Changing an antibody Fv against a RidA family protein

The target is a RidA family protein from Pseudomonadota.

Target sequence (its residues carry no prefix): MIKRHRKHRIMHGAVEHNGVLYVGGHAADDISLGMKEQTRQICGKLDKLLAELDSDKSRILSARIYLSDMTRKEEMNEAWLEWIDGDDLPSRATIGGVDLGDPRRLIEVVIIAAKA

Starting Fv (H: for heavy, L: for light, each chain numbered sequentially): VH: DVQLQESGPSLVKPSQTLSLTCSVTGDPDKSGAYSWIRKFPGNRLEYMGFVNGSGSTYYNPSLKSRISITRDTSKNQYYLDLNSVTTEDTATYYCANRVPHYWGQGTLVTVSA VL: DIVLTQSPATLSVTPGNSVSLSCRASQSVSEDLHWYQQKSHESPRLLIKYASDRHSGIPSRFSGSGSGTDFTLSINSVETEDFGMYFCQQDDEFPDTFGGGTKLEIK

Backbone model:
Amino acid sequence: MIKRHRKHRIMHGAVEHNGVLYVGGHAADDISLGMKEQTRQICGKLDKLLAELDSDKSRILSARIYLSDMTRKEEMNEAWLEWIDGDDLPSRATIGGVDLGDPRRLIEVVIIAAKA
Amino acid sequence: DVQLQESGPSLVKPSQTLSLTCSVTGDPDKSGAYSWIRKFPGNRLEYMGFVNGSGSTYYNPSLKSRISITRDTSKNQYYLDLNSVTTEDTATYYCANRVPHYWGQGTLVTVSA
Amino acid sequence: DIVLTQSPATLSVTPGNSVSLSCRASQSVSEDLHWYQQKSHESPRLLIKYASDRHSGIPSRFSGSGSGTDFTLSINSVETEDFGMYFCQQDDEFPDTFGGGTKLEIK
Repeated sequence: MIKRHRKHRIMHGAVEHNGVLYVGGHAADDISLGMKEQTRQICGKLDKLLAELDSDKSRILSARIYLSDMTRKEEMNEAWLEWIDGDDLPSRATIGGVDLGDPRRLIEVVIIAAKA
Repeated sequence: DVQLQESGPSLVKPSQTLSLTCSVTGDPDKSGAYSWIRKFPGNRLEYMGFVNGSGSTYYNPSLKSRISITRDTSKNQYYLDLNSVTTEDTATYYCANRVPHYWGQGTLVTVSA
Repeated sequence: DIVLTQSPATLSVTPGNSVSLSCRASQSVSEDLHWYQQKSHESPRLLIKYASDRHSGIPSRFSGSGSGTDFTLSINSVETEDFGMYFCQQDDEFPDTFGGGTKLEIK
């Protein structure tokens, strides 16, 4: 059965099927912050979302990270590695040069995670 | 329909532990996340924390050292323990499921010597 | 913590007239903003979830709009049963936070 969570105008925040969570794109709430801080905000939002859906960051299977400016990738990596233990790192791709709609939005993250 | 009912003492002395129970009926999958929220005199609401289906917890940092939220899936019950209470913890305490946000009736707890 | 500021604090209205209640967030909460009604001696009742999604069983005279930082609850043709307190809540960033409330009272 497909379960849909956090209904928004044009999407759901997460869609669940067969114990897998397909999570919508997440950006920081305060886009005036730098790359490291925007990444930390996203990680915190993902922690909360995963917990309310009976999952956690160690259960992330796949991450797609979209950056407006690839030269700032290492700042993102610093925040990412503060958040996820090396043994629990998901598969990941980082794509740069992306128009995220607002030039202050430096990063958007899309994940797929397993439920507990 | 999911129904929630809080229970526990209405009076607790300062420095003791406030302990409340949330009994849930009408939730057939028992996998949801459940929250505790309190309303102070003067209508200010504070989100205290939640526990998920696997028993993992997420607490308001303002309460982190004092709060414990646990569950008993077999009884479909959720528990709040708040340690070292003061008169400032006097409030109406609600349990709620987190998604969707349905609330219990609430229980007034007074902290008084 | 994200601060939600509700205005006005009190709103007096003659039944049959329409009103709008404001909730403003200190930073973007996307669409993760919910509206509750609480009458005296009752638990909060969910009206609108995710800014604009009216909850099942809520009369169509209630509607919500907004995203980001500015949100509005509208009540068309206020009825006597609508008087009471109205709260907004965000659950975009933990901890969840609530507005201070708007009291809707008879003029």

All structures and binding effects here come from computation, and none has been measured.

Variant 1. Asparagine goes in place of L:Asp53, and serine in place of L:Glu93. In silico, affinity improves over the starting design. L:Asp53 only grazes the target's Lys7, whereas asparagine hydrogen-bonds to its backbone. L:Glu93 sits near the similarly negative Asp29 of the target, and serine turns that likely repulsion into a hydrogen bond. Elsewhere, H:Tyr58 settles against Asp47, and H:Asp29 loses its salt bridge to Lys3. Both changes carry forward in the best design so far.

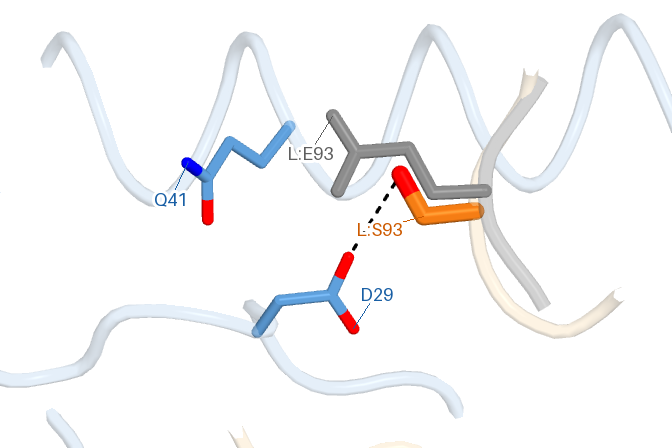
Serine in place of L:Glu93, with the old side chain gray, the new one orange, and target residues Asp29 and Gln41 blue. These views use one predicted model apiece and draw its polar contacts as dashes; the description keeps to bonds found in a majority of the models.

Variant 2. With tyrosine in place of H:Phe50 and threonine in place of L:Tyr50, this Fv is predicted to be a far weaker binder than the best design so far. H:Phe50 rests against Ala51 and Glu52 on a target helix, while L:Tyr50 lies along the loop residues Arg6, Lys7 and His8. The variant cannot be placed reliably on the target. The added hydroxyl may fit poorly, or threonine may be too small to cover the loop.

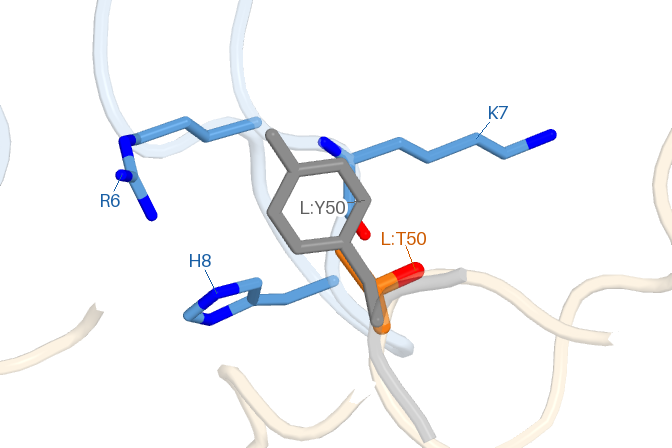
Threonine in place of L:Tyr50, overlaid on the earlier design's pose, with target residues Arg6, Lys7 and His8.

Variant 3. Basically, arginine in place of H:Tyr58 and asparagine in place of L:Asp32 push predicted binding sharply downward. The tyrosine lies against Asp47, Lys48 and Ala51 and hydrogen-bonds to the Asp47 backbone. The aspartate forms a salt bridge with Arg6 and a hydrogen bond with His8. No dependable structure emerges, but both changes make the binder more positive, which plausibly sits badly with Arg6 and Lys48.

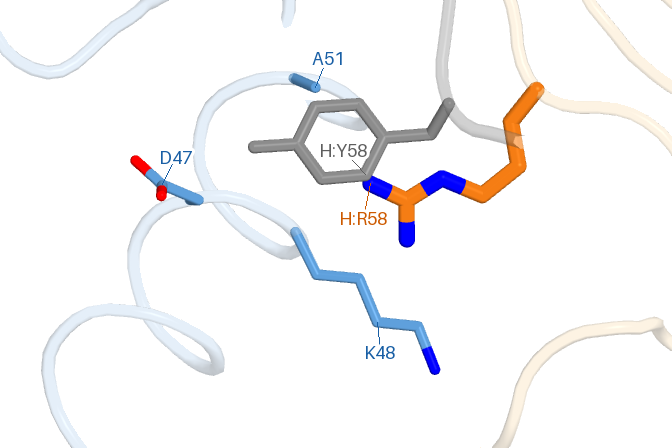
Arginine in place of H:Tyr58, with target residues Asp47, Lys48 and Ala51.

Variant 4. The variant with glycine in place of H:Asn52 and arginine in place of H:Tyr58 is expected to bind far more weakly than the best design so far. Glycine has no side chain to keep the asparagine's hydrogen bond to the Ala51 backbone, and arginine only skims Gly44 and Asp47. H:Ser54 also loses a hydrogen bond to Asp54. The hold of CDR-H2 seems to loosen, despite a new contact between H:Ala33 and Glu52.

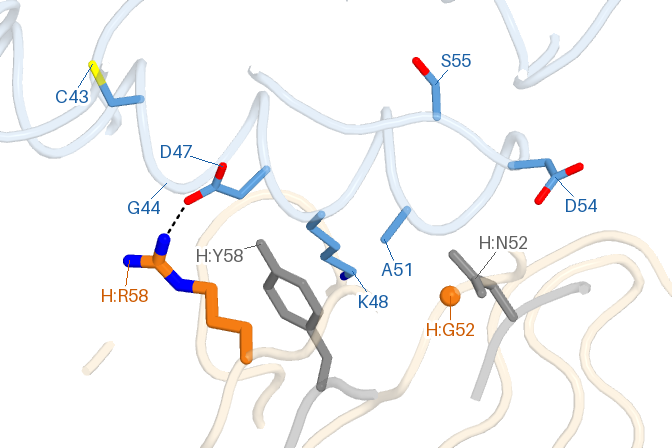
Glycine in place of H:Asn52 and arginine in place of H:Tyr58, with target residues including Asp47, Lys48, Ala51 and Asp54.

Variant 5. With the best design so far as the baseline, arginine in place of H:Tyr58 and aspartate in place of L:Glu31 greatly lower computed affinity. Arginine hardly engages Asp47 or Lys48. L:Glu31 lies against His8 and Arg9 and hydrogen-bonds to the Arg9 backbone, while the shorter aspartate bonds only to His8. Hydrogen bonds from L:Asp32, L:Asp91 and L:Ser93 disappear too. Arginine at H:58 is a recurring suspect, though it always comes with another change.

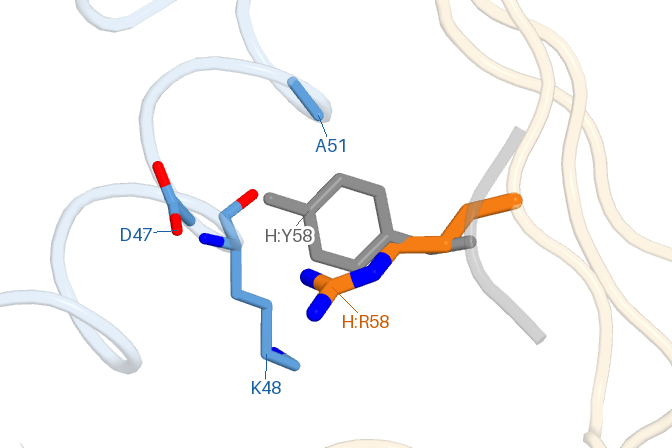
Arginine in place of H:Tyr58, shown with Asp47, Lys48 and Ala51 of the target.

Variant 6. Threonine goes in place of H:Pro100, and aspartate in place of L:Ser30. In silico, affinity rises above that of the best design so far. Aspartate sits against His8, which serine only brushes, and an acid plausibly suits this basic loop. Neither residue at H:100 makes a lasting target contact, although H:Arg98 now leans on Lys48 and H:Ala33 on Glu52. Either change could be responsible, and both are kept.

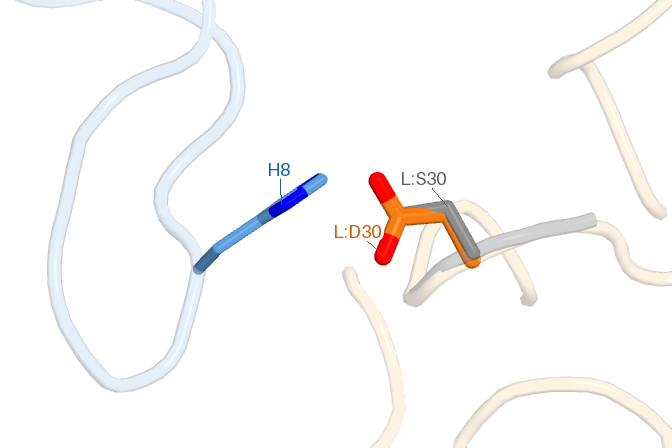
Aspartate in place of L:Ser30, with the target's His8.

Variant 7. With alanine in place of H:Thr57 and leucine in place of L:Phe94, the Fv is about level with the best design so far in predicted binding. Position H:57 has no consistent contact either way. Leucine rests on Lys48 as phenylalanine does, suggesting that another hydrophobic side chain can do the job. H:Asp29 regains its salt bridge to Lys3, while H:Arg98 eases off Lys48. Neither change is kept.

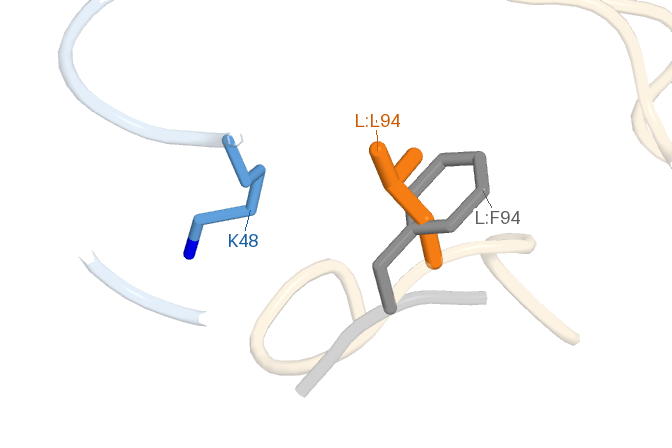
Leucine in place of L:Phe94, with the target's Lys48.

Variant 8. Put simply, serine in place of H:Phe50 and asparagine in place of L:Asp91 drive modelled binding steeply down. L:Asp91 forms a salt bridge with Arg6, and its backbone hydrogen-bonds to Arg6 and Lys48. Asparagine has a similar shape without the charge, and serine lacks the ring that covers Ala51 and Glu52. Either loss could matter, but the variant's position on the target is too uncertain to tell.

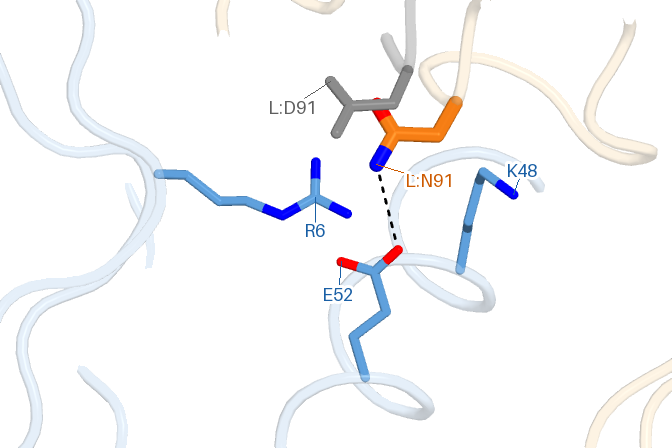
Asparagine in place of L:Asp91, with target residues Arg6, Lys48 and Glu52.

Variant 9. Lysine in place of H:Arg98 and arginine in place of L:Asn53 are expected to give weaker binding than the best design so far. Lysine still touches Glu52 but loses the salt bridge, and it remains near the positive Lys48. The new arginine trades a hydrogen bond to the Lys7 backbone for one to the His8 backbone, while bringing its charge close to Lys7. Contacts from L:Asp30 to His8 and L:Asp92 to Lys48 also go. Poorly paired positive charge is a likely cost.

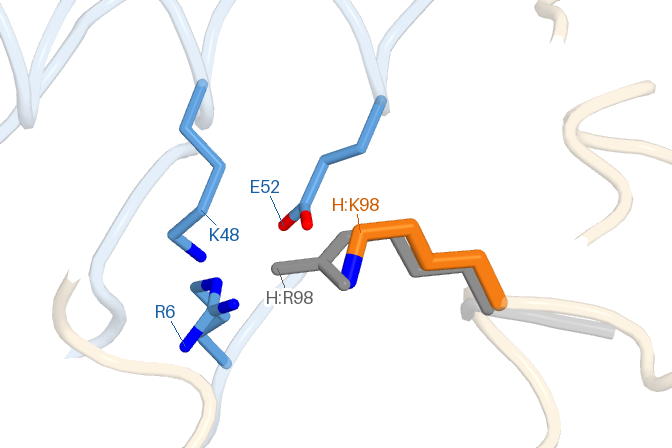
Lysine in place of H:Arg98, with target residues Arg6, Lys48 and Glu52.

Variant 10. Against the best design so far, threonine in place of H:Val99 and threonine in place of L:Ser93 keep predicted affinity near baseline. Both side chains at H:99 merely brush the target. At L:93, serine by now makes only faint contact, and threonine hydrogen-bonds to the target's Asp29 without an evident payoff. Either small hydroxyl side chain seems acceptable, and the changes are not retained.

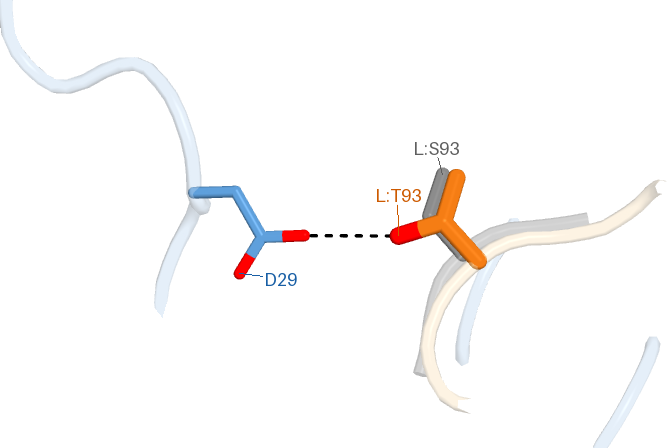
Threonine in place of L:Ser93, with the target's Asp29.

Variant 11. Phenylalanine goes in place of H:Pro28, and threonine in place of H:Tyr58. Computed affinity improves over the best design so far. The contacts do not explain this: neither residue at H:28 steadily touches the target, and threonine just grazes Ala51 where tyrosine lies against Asp47 and Ala51. The tyrosine ring appears dispensable, so any harm from arginine there more likely reflects its own charge or length. Both changes carry forward.

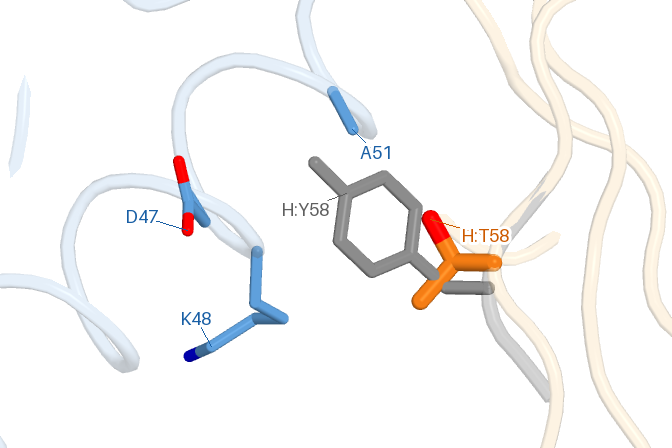
Threonine in place of H:Tyr58, with target residues Asp47, Lys48 and Ala51.

Variant 12. With phenylalanine in place of H:Ser31 and tryptophan in place of L:Asp91, this Fv is predicted to be a much weaker binder than the best design so far. H:Ser31 has only a glancing contact with Asp54, whereas L:Asp91 engages both Arg6 and Lys48. Tryptophan cannot form the salt bridge to Arg6, and either large ring might crowd the interface. Without a trustworthy structure, the crowding remains a guess.

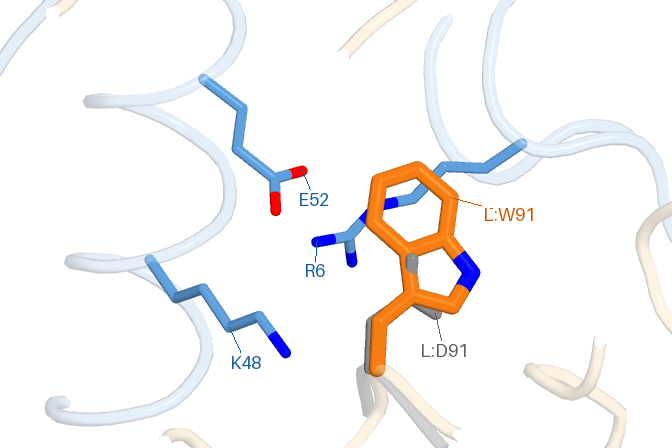
Tryptophan in place of L:Asp91, with target residues Arg6, Lys48 and Glu52.

Variant 13. Basically, asparagine in place of L:Asp32 and aspartate in place of L:Asn53 send predicted binding a long way down. The first change removes a charge that pairs with Arg6. The second replaces a residue that sits against Lys7 and hydrogen-bonds to its backbone. The new contacts are uncertain, but the net charge is unchanged, which suggests that the placement of an acid along this loop matters.

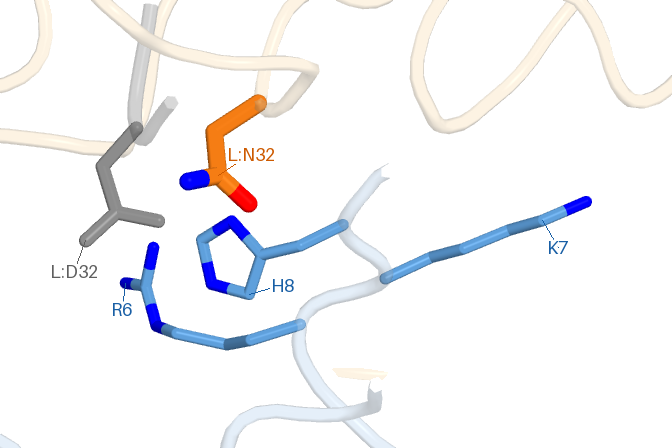
Asparagine in place of L:Asp32, with target residues Arg6, Lys7 and His8.

Variant 14. Alanine in place of H:Thr57 and leucine in place of L:Phe94 return on the updated design, and binding is expected to be on par with the best design so far. H:57 again has no lasting contact, and this time leucine only skims Lys48. L:Gln27 meets the target's Asp29, while H:Arg98 sits less snugly against Lys48 and Glu52. These shifts appear to be minor or to cancel, and neither change stays.

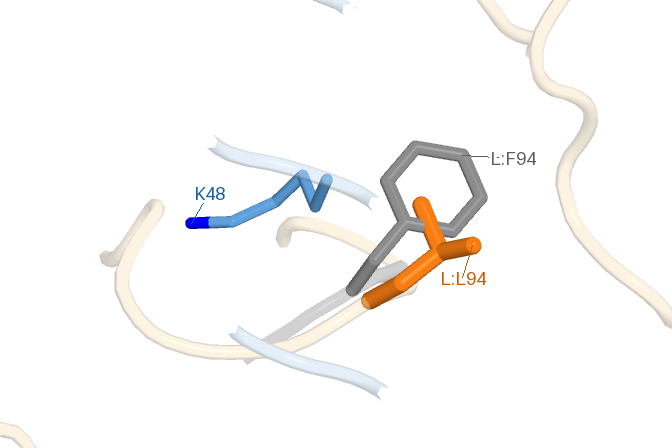
Leucine in place of L:Phe94, shown with Lys48 of the target.

Variant 15. Relative to the best design so far, glycine in place of H:Arg98 and asparagine in place of L:Asp32 lower modelled affinity by a wide margin. Glycine gives up the arginine's contacts, including the salt bridge with Glu52. Asparagine keeps the hydrogen bond to His8 but not the salt bridge to Arg6. L:Asp91 also lets go of Arg6, and L:Asp92 loses its backbone hydrogen bond to Lys48. A linked network seems to unravel, despite a new salt bridge from L:Asp96 to Lys48.

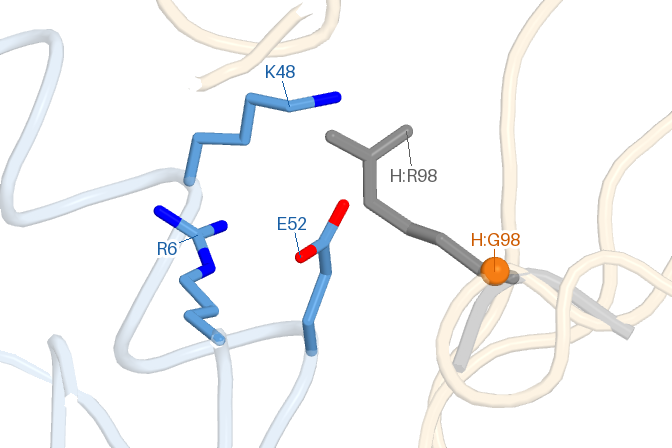
Glycine in place of H:Arg98, with target residues Arg6, Lys48 and Glu52.

Variant 16. Leucine goes in place of H:Val99, and glutamate in place of L:Asp92. In silico, affinity roughly matches that of the best design so far. Glutamate preserves the salt bridge to Lys45 and the backbone hydrogen bond to Lys48, and it stays near the target's negative Asp29. Leucine reaches farther than valine, resting on Glu52 and Leu53. H:Asn52 gains contact with Asp54 as H:Arg98 eases off Lys48. The extra packing brings no clear benefit, and the pair is dropped.

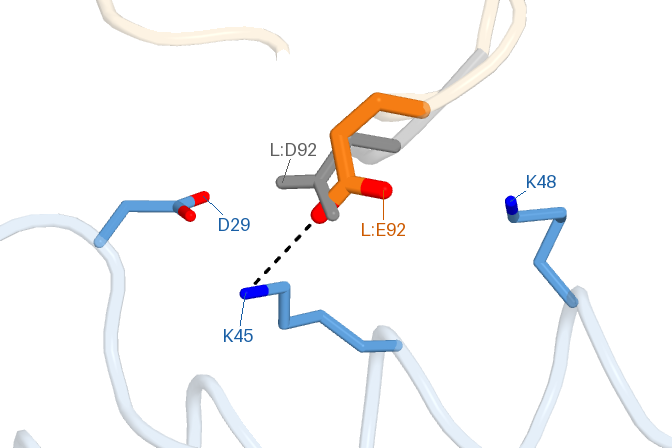
Glutamate in place of L:Asp92, with target residues Asp29, Lys45 and Lys48.

Variant 17. With threonine in place of H:Lys30 and phenylalanine in place of H:Tyr34, the Fv is essentially no different from the best design so far in predicted binding. Neither CDR-H1 position consistently touches the target before or after, which probably explains why losing a charge and a ring hydroxyl does so little. These changes are left behind.

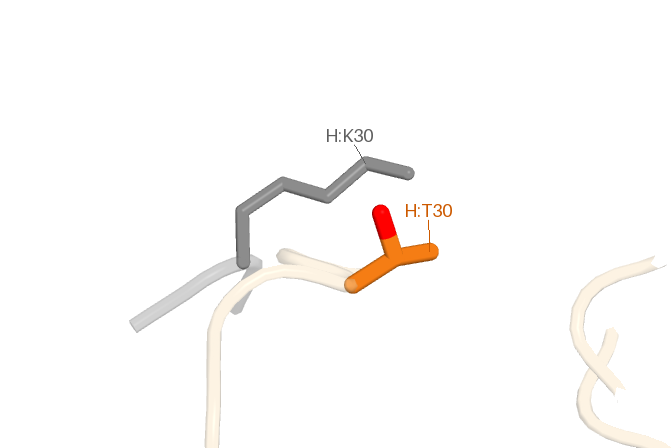
Threonine in place of H:Lys30, with no target residue near enough to draw.

Variant 18. In short, aspartate in place of L:Asn53 and glutamate in place of L:Ser93 push computed binding downward. This reverses variant 1: the hydrogen bond to the Lys7 backbone disappears, and a negative charge returns beside the target's Asp29. The result supports the neutral pair on a second background, though it still does not separate their contributions.

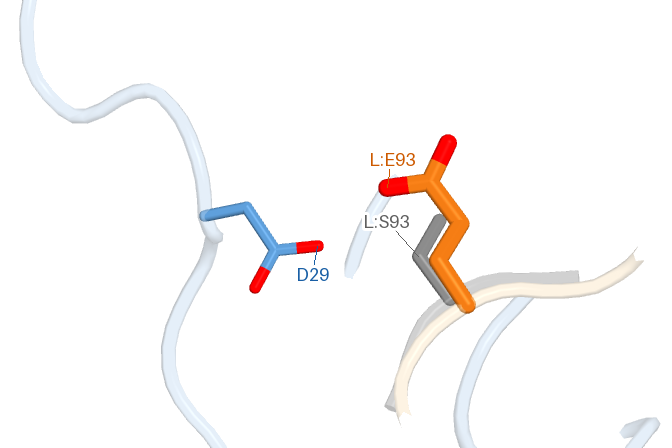
Glutamate in place of L:Ser93, with the target's Asp29.

The best design overall is variant 11, which has a confidently modelled interface and is predicted to bind far better than the start. It accumulates L:Asn53 and L:Ser93 from variant 1, H:Thr100 and L:Asp30 from variant 6, and its own H:Phe28 and H:Thr58.

Final sequence: VH: DVQLQESGPSLVKPSQTLSLTCSVTGDFDKSGAYSWIRKFPGNRLEYMGFVNGSGSTTYNPSLKSRISITRDTSKNQYYLDLNSVTTEDTATYYCANRVTHYWGQGTLVTVSA VL: DIVLTQSPATLSVTPGNSVSLSCRASQSVDEDLHWYQQKSHESPRLLIKYASNRHSGIPSRFSGSGSGTDFTLSINSVETEDFGMYFCQQDDSFPDTFGGGTKLEIK

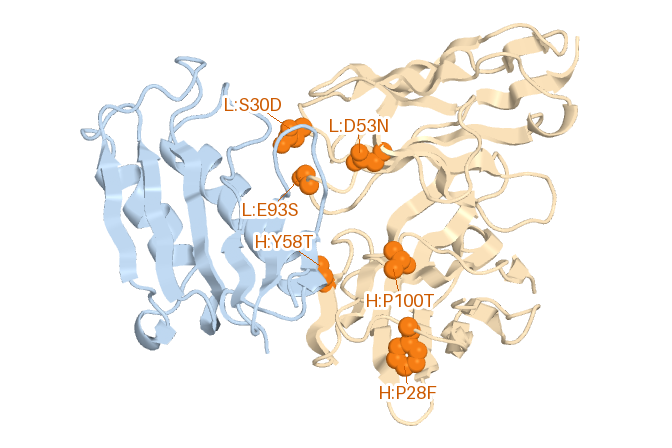
The whole final complex, with the target pale blue, the binder pale orange, and side chains that differ from the start as orange spheres.

So what does this target want? Since every change comes paired, lessons about single positions are inferences. Along the basic loop from Arg6 to Arg9, the predictions favor well-placed acids: L:Asp32 and L:Asp91 pairing with Arg6, L:Asp30 against His8, and the longer L:Glu31 reaching the Arg9 backbone. They also favor the broad ring of L:Tyr50 across the loop and neutral asparagine at L:53 to bond with the Lys7 backbone.

On and around the helix, they favor an acid at L:92 for Lys45, a hydrophobic side chain at L:94 beside Lys48, and arginine at H:98 for Glu52. H:Phe50 covers Ala51 and Glu52, H:Asn52 bonds to the Ala51 backbone, and the backbones of H:Gly53 and H:Ser54 hold Asp54. A small, neutral hydroxyl side chain at L:93 suits the target's Asp29.

The predictions argue against variants that neutralize the partners of Arg6, shrink the rings at H:50 and L:50, or replace H:Arg98. They also disfavor those with arginine at H:58, a charge at L:53, or glutamate at L:93. They leave more freedom at H:30, H:34, H:57 and H:99, where the original side chains touch the target lightly if at all.